# Editing a nanobody against a Natronorubrum mannose-6-phosphate isomerase

An arginine, long and positively charged, sits on a loop at the target site, near a glutamate, a leucine and a short stretch of strand. The target is a cupin-superfamily mannose-6-phosphate isomerase from Natronorubrum, possibly one domain of it, and the binder is a 125-residue nanobody. Every structure and binding effect here, however plausible, is computed rather than measured.

Target sequence: MDYSVVDPDELEPIEDRDCDLRLVSKSAGLENVAINRFRAEPGEQLPLAYHYHEQQEEAFIVQSGTLHVETPDGEYEVPAGSVFSVRPEAPQRAYNPADAETAVEVFAIGAPAVRGDAVKYEPDDE

Starting binder: DVQLVESGGGLVQPGGSLRLSCAASGRTLSDYGAGWFRQAPGKAREFVVAISWYEKTDDAVSLEGRFTISRDNAKNTVYLQINSLRPEDTAVYYCASESKSRFEPGTEAEEYDYWGQGTLVTVSS

Structure prediction before any mutation:
Amino acid sequence: MDYSVVDPDELEPIEDRDCDLRLVSKSAGLENVAINRFRAEPGEQLPLAYHYHEQQEEAFIVQSGTLHVETPDGEYEVPAGSVFSVRPEAPQRAYNPADAETAVEVFAIGAPAVRGDAVKYEPDDE
Amino acid sequence: DVQLVESGGGLVQPGGSLRLSCAASGRTLSDYGAGWFRQAPGKAREFVVAISWYEKTDDAVSLEGRFTISRDNAKNTVYLQINSLRPEDTAVYYCASESKSRFEPGTEAEEYDYWGQGTLVTVSS
Repeated sequence: MDYSVVDPDELEPIEDRDCDLRLVSKSAGLENVAINRFRAEPGEQLPLAYHYHEQQEEAFIVQSGTLHVETPDGEYEVPAGSVFSVRPEAPQRAYNPADAETAVEVFAIGAPAVRGDAVKYEPDDE
Repeated sequence: DVQLVESGGGLVQPGGSLRLSCAASGRTLSDYGAGWFRQAPGKAREFVVAISWYEKTDDAVSLEGRFTISRDNAKNTVYLQINSLRPEDTAVYYCASESKSRFEPGTEAEEYDYWGQGTLVTVSS
């Protein structure tokens, strides 16, 4: 398969997620990059937990709404049209705050496409 | 000083069942992945089944689904249920706990820092 067009809205959403997740790159047959489409309603988060990747870098390309990202360095707000990047080993939790007026829609691109790369991050308490 | 202690091994008949336990101290097992490995005499250690902190499981395909992992978080204990026992299941069974809280179950021994001393399962007729 040399070429493909994938409409994320025609894919089945992944079960057991806090928000709507569609696995675009798997449907497209891409092997070296992971591409996922997230749509989070107010109060929903994109990841399963606050986490980091050991090898994968990620780019969050915000299509609509404003993406909020919790990190050990503080909070980031990423408006539509902007890209938020995450280096390997950098913890983050991307979400749409409960008081948001709209859903946030994001394409997340990760490379290399490694499975089992994500590690749960426990922020310092106190 | 994380410690893992396996128990429940013994002599069993072919076709029988056995439940192994792995009690942990010094860490909360549910915060990490846990796995079961086994080593038959003269053989390399092999992966049996694992569970991630997220409770996702994976088992060795060659074992045909006869091995199931579960957890009791209140007892800080991981179990291995072995069904339809065969003579080739005779081995020392080891419990292990992952070094990190990975979302995917670890299937390689290198992903585990903490190991029990093992419990022997002998299948005879």

Numbering runs sequentially along each chain, not by an antibody scheme. The binder starts out contacting the target through CDR2 (Trp53, Tyr54) and CDR3 (Lys100 to Glu104).

## 1. Binder Arg102 and Phe103

With arginine 102 to tyrosine and phenylalanine 103 to serine, predicted binding drops. In the starting design, Arg102 forms a salt bridge with target Glu54, while Phe103 rests against target Leu48, Ala49, His51, Ala118 and Val119. The variant has no reliable pose, and either the lost charge or the lost ring could be responsible.

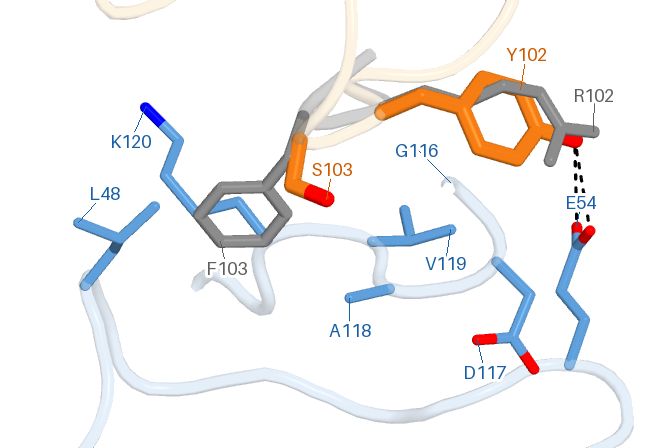
Arginine 102 to tyrosine and phenylalanine 103 to serine, with old side chains gray, new ones orange, and target residues including Leu48, Glu54 and Ala118 blue. Only one of the repeated predictions is pictured each time, with dashes for its possible hydrogen bonds; the discussion ignores those that don't recur across predictions.

## 2. Binder Lys56 and Glu104

Against the best design so far, lysine 56 to leucine with glutamate 104 to aspartate is predicted to make a poorer binder. Leucine removes a positive charge close to target Arg115, but the shorter aspartate may struggle to keep Glu104's salt bridge to that arginine. The variant cannot be placed with confidence, so this remains a guess.

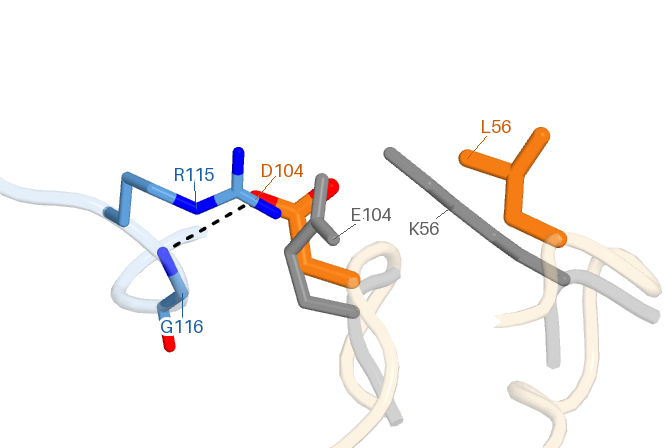
Lysine 56 to leucine and glutamate 104 to aspartate, with target Arg115 and Gly116.

## 3. Binder Arg102 and Phe103

Our model estimates that arginine 102 to proline with phenylalanine 103 to glycine greatly diminishes binding. The charge facing target Glu54 and the ring both disappear, and no dependable pose emerges. Proline beside glycine may also reshape the backbone that hydrogen-bonds to target Ala118.

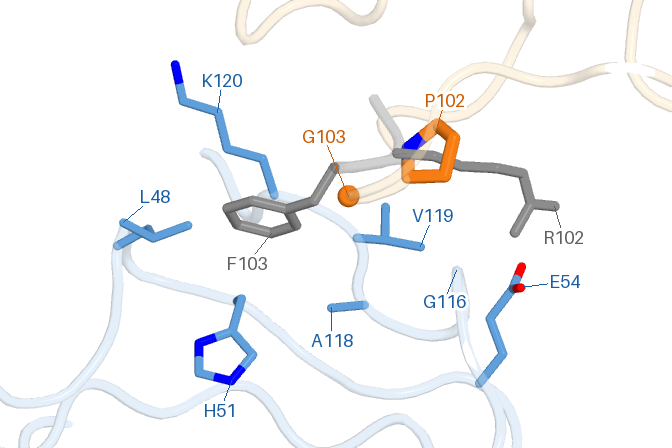
Arginine 102 to proline and phenylalanine 103 to glycine, laid onto the earlier design's pose, with target Leu48, Glu54 and Ala118.

## 4. Binder Trp53 and Phe103

Once tryptophan 53 to tyrosine and phenylalanine 103 to tyrosine are made, the binder is predicted to hold the target far more loosely. Trp53 ordinarily lies against target Ala49 and Lys120. Both positions stay aromatic, yet the pose becomes uncertain, suggesting that ring size or an added hydroxyl matters at one or both.

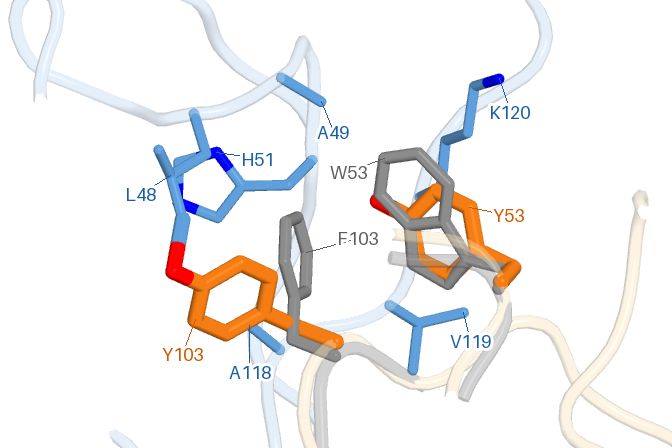
Tryptophan 53 to tyrosine and phenylalanine 103 to tyrosine, with target Leu48, Ala49 and Lys120.

## 5. Binder Asp31 and Phe103

Edited by aspartate 31 to glycine and phenylalanine 103 to tyrosine, the binder is expected to bind less strongly. Asp31, in CDR1, has no stable target contact, and the variant again lacks a trustworthy pose. Suspicion falls on Tyr103, shared with trial 4, though glycine could also loosen CDR1. The starting design remains the best so far.

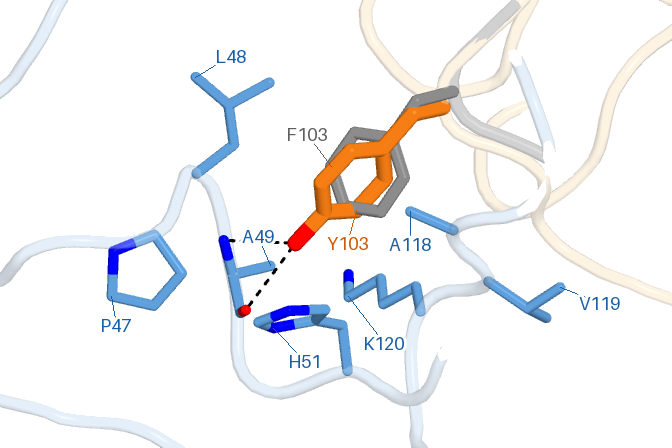
Phenylalanine 103 to tyrosine, with target Leu48, Ala49, His51 and Val119.

## 6. Binder Tyr54 and Phe103

Tyrosine 54 to asparagine with phenylalanine 103 to aspartate is expected to raise affinity. Asn54 still touches target Leu48. Asp103 gives up most of the ring's packing but keeps its contact and backbone hydrogen bond with target Ala118.

Elsewhere, binder Asp58 gains a salt bridge with target Arg115, Glu104 packs against that arginine, and Arg102 hydrogen-bonds to the backbone of target Gly116. A smaller residue at 103 may let the binder settle toward this loop, although the paired edits cannot be separated here. Both carry forward.

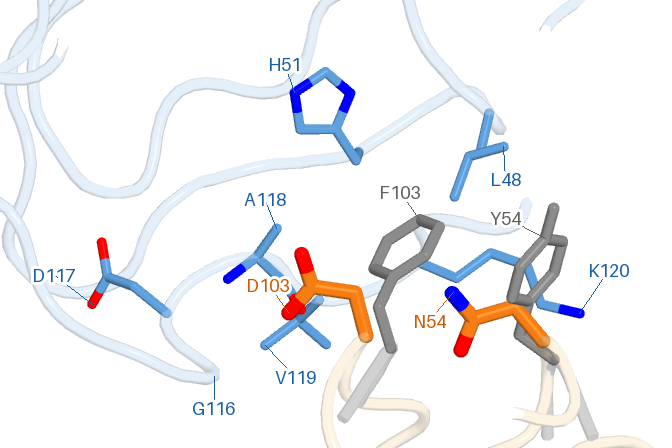
Tyrosine 54 to asparagine and phenylalanine 103 to aspartate, with target Leu48, Gly116 and Ala118.

## 7. Binder Asn54

Given asparagine 54 to histidine, predicted binding rises. Both residues touch target Leu48, but histidine's compact polar ring may fit it better. Binder Arg102 now also packs against target Val119, and Asp103 against target Gly116. His54 joins the best design so far.

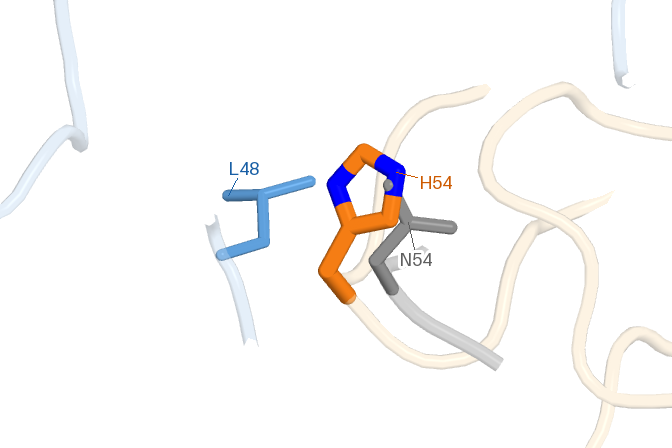
Asparagine 54 to histidine, with target Leu48.

## 8. Binder Arg102 and Thr107

Against the best design so far, arginine 102 to lysine with threonine 107 to proline is predicted to make a much poorer binder. Lysine keeps the salt bridge to target Glu54 but loses arginine's hydrogen bond to Gly116 and packing on Val119. Pro107 drops threonine's faint contact with target Arg115, and binder Pro105 loses its backbone hydrogen bond to that residue. Charge alone may not suffice at 102, though proline could also distort CDR3.

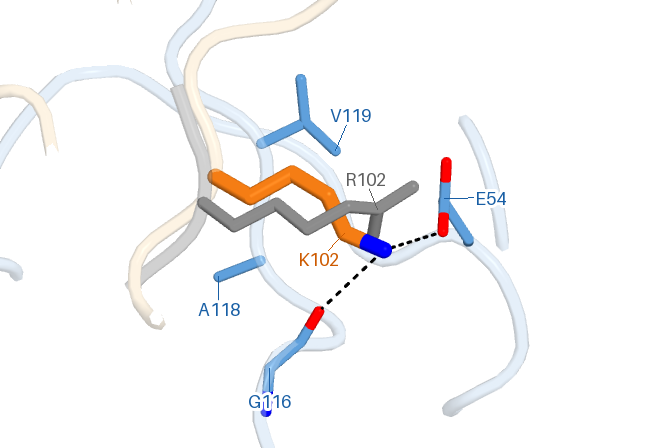
Arginine 102 to lysine, with target Glu54, Gly116 and Val119.

## 9. Binder Asp103

Our model estimates that aspartate 103 to phenylalanine sharply diminishes binding. The restored ring packs widely, against target Leu48, Ala49, His51 and Ala118 through Lys120. However, the hydrogen bonds from binder Arg102 to target Gly116 and from binder Pro105 to target Arg115 disappear. Binder Trp53 leaves target Leu48, and binder Lys56 again approaches the like-charged Arg115.

This single edit isolates the preference for aspartate over phenylalanine. The ring seems to make its own contacts at its neighbors' expense.

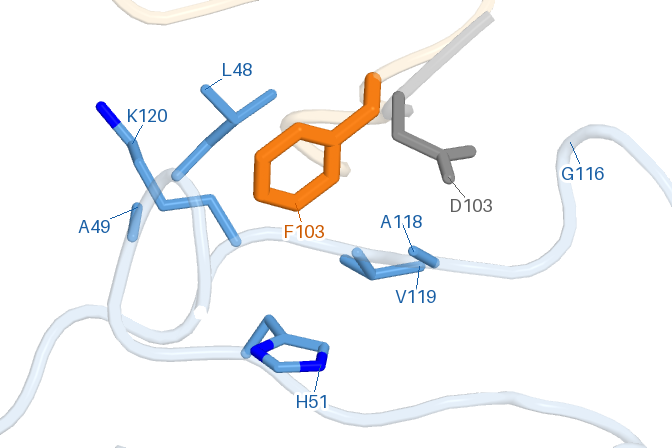
Aspartate 103 to phenylalanine, with target Leu48, Ala49, His51 and Ala118.

## 10. Binder Trp53 and His54

Once tryptophan 53 to aspartate and histidine 54 to phenylalanine are made, the modelled binder holds the target far more loosely. Trp53 covers target Leu48, Ala49 and Lys120 in the best design so far, a largely nonpolar surface that a small acid probably suits poorly. No credible pose remains, and Phe54's share of the loss is unknown.

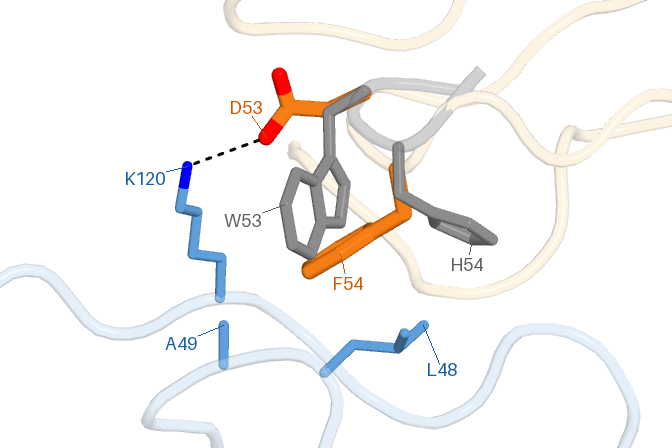
Tryptophan 53 to aspartate and histidine 54 to phenylalanine, with target Leu48, Ala49 and Lys120.

## 11. Binder Glu104

Edited by glutamate 104 to tyrosine, the binder is predicted to bind less strongly. Tyrosine packs against target Arg115 and hydrogen-bonds to it, but gives up the salt bridge and the contact with target Gly116. Binder Pro105 also loses its bond to Arg115. New hydrogen bonds from binder Asp103 to the backbone of target Gly116 and Asp117 apparently do not compensate.

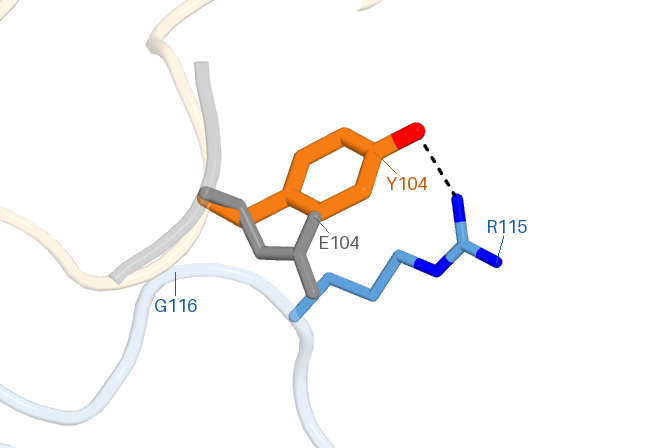
Glutamate 104 to tyrosine, with target Arg115 and Gly116.

## 12. Binder His54 and Ser101

Histidine 54 to tyrosine with serine 101 to glycine is expected to lower affinity. Tyr54 still touches target Leu48. Gly101 keeps the backbone hydrogen bond to target Lys120 but loses serine's packing against it. That loss, or glycine's flexibility, could explain the result, as could the larger ring at 54.

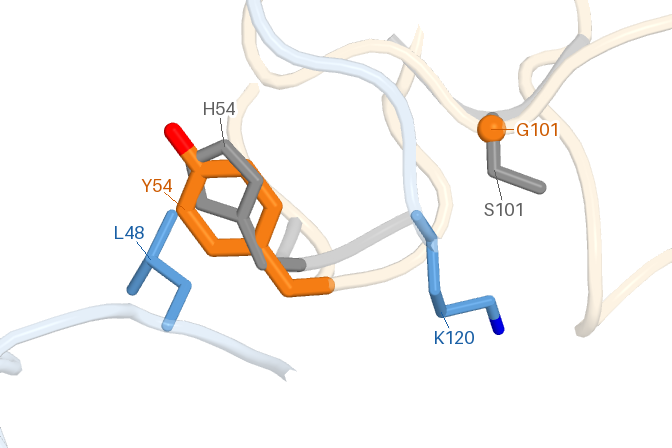
Histidine 54 to tyrosine and serine 101 to glycine, with target Leu48 and Lys120.

## 13. Binder His54

Given histidine 54 to leucine, predicted binding drops. Leucine keeps the contact with target Leu48, but binder Trp53 loses its own, and binder Arg102 comes away from target Val119. Since histidine outperforms both asparagine and leucine, its shape plausibly matters more than hydrophobicity. His54 stays.

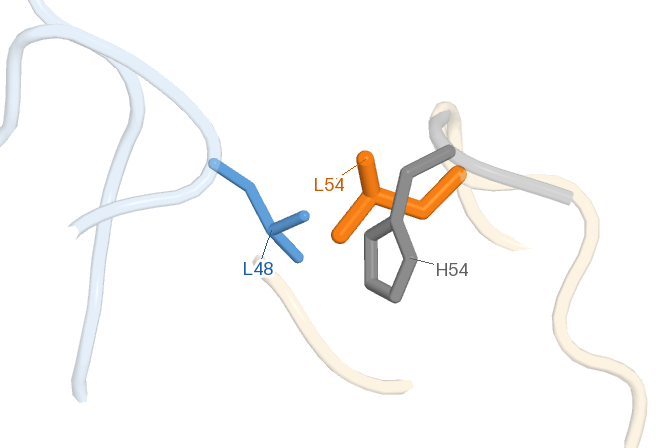
Histidine 54 to leucine, with target Leu48.

## 14. Binder Ser101 and Gly106

Against the best design so far, serine 101 to alanine with glycine 106 to methionine is predicted to make a better binder. Alanine keeps both the backbone bond and the packing with target Lys120, so serine's hydroxyl appears dispensable. Methionine reaches target Gly116, where the binder's glycine made no lasting contact.

Binder Asp31 gains a backbone hydrogen bond to target Lys120, and Arg102 packs against Gly116 as Asp103 leaves it. Neither edit can be credited alone, and both carry forward.

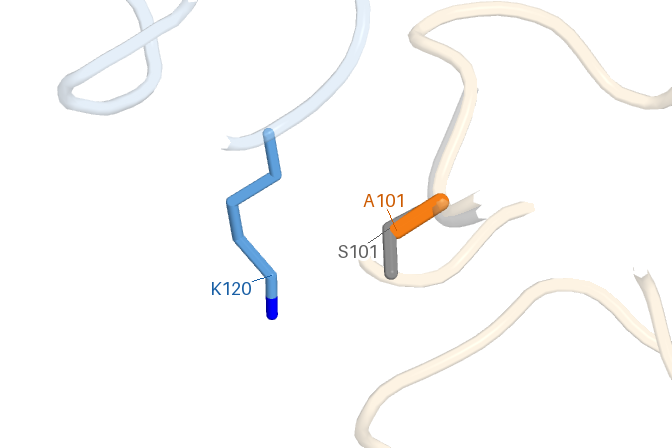
Serine 101 to alanine, with target Lys120.

## 15. Binder Met106

Our model estimates that methionine 106 to tyrosine greatly diminishes binding. Tyrosine still touches target Gly116, but binder Arg102 stops packing there and binder Asp31 loses its bond to target Lys120. A rigid ring may fit less readily than flexible methionine, though these contacts hardly explain so large a drop.

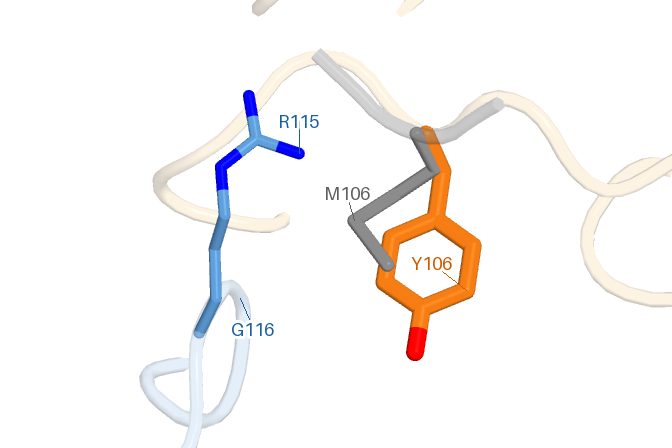
Methionine 106 to tyrosine, with target Arg115 and Gly116.

## The resulting design

The overall best comes from trial 14 and carries His54, Ala101, Asp103 and Met106. It is predicted to bind far better than the start, with a confidently modelled interface.

Final binder: DVQLVESGGGLVQPGGSLRLSCAASGRTLSDYGAGWFRQAPGKAREFVVAISWHEKTDDAVSLEGRFTISRDNAKNTVYLQINSLRPEDTAVYYCASESKARDEPMTEAEEYDYWGQGTLVTVSS

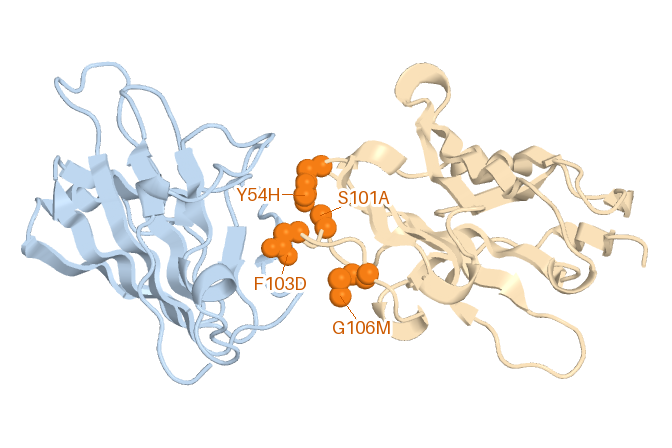
The whole final complex, with the target pale blue, the binder pale orange, and side chains that differ from the start as orange spheres.

## What this target wants

The predictions favor a binder whose CDR3 follows the target from Arg115 to Lys120, with backbone hydrogen bonds from binder positions 101, 103 and 105. Around these they favor complementary charge: Asp58 and Glu104 for target Arg115, and Lys100 and Arg102 for target Glu54. Arginine at 102 also reaches target Gly116 and Val119.

Elsewhere in the binder, they favor tryptophan at 53 and histidine at 54 against target Leu48, aspartate at 103, a small side chain such as alanine at 101, and flexible methionine at 106. The evidence for 53, 101 and 102 comes only from paired edits, and positions 58, 100 and 105 are untested.

They disfavor phenylalanine at 103, leucine at 54, and tyrosine at 104 or 106, and every variant replacing Trp53 or Arg102 fares worse. On this surface, extra packing by one side chain appears worthwhile only if its neighbors keep their contacts.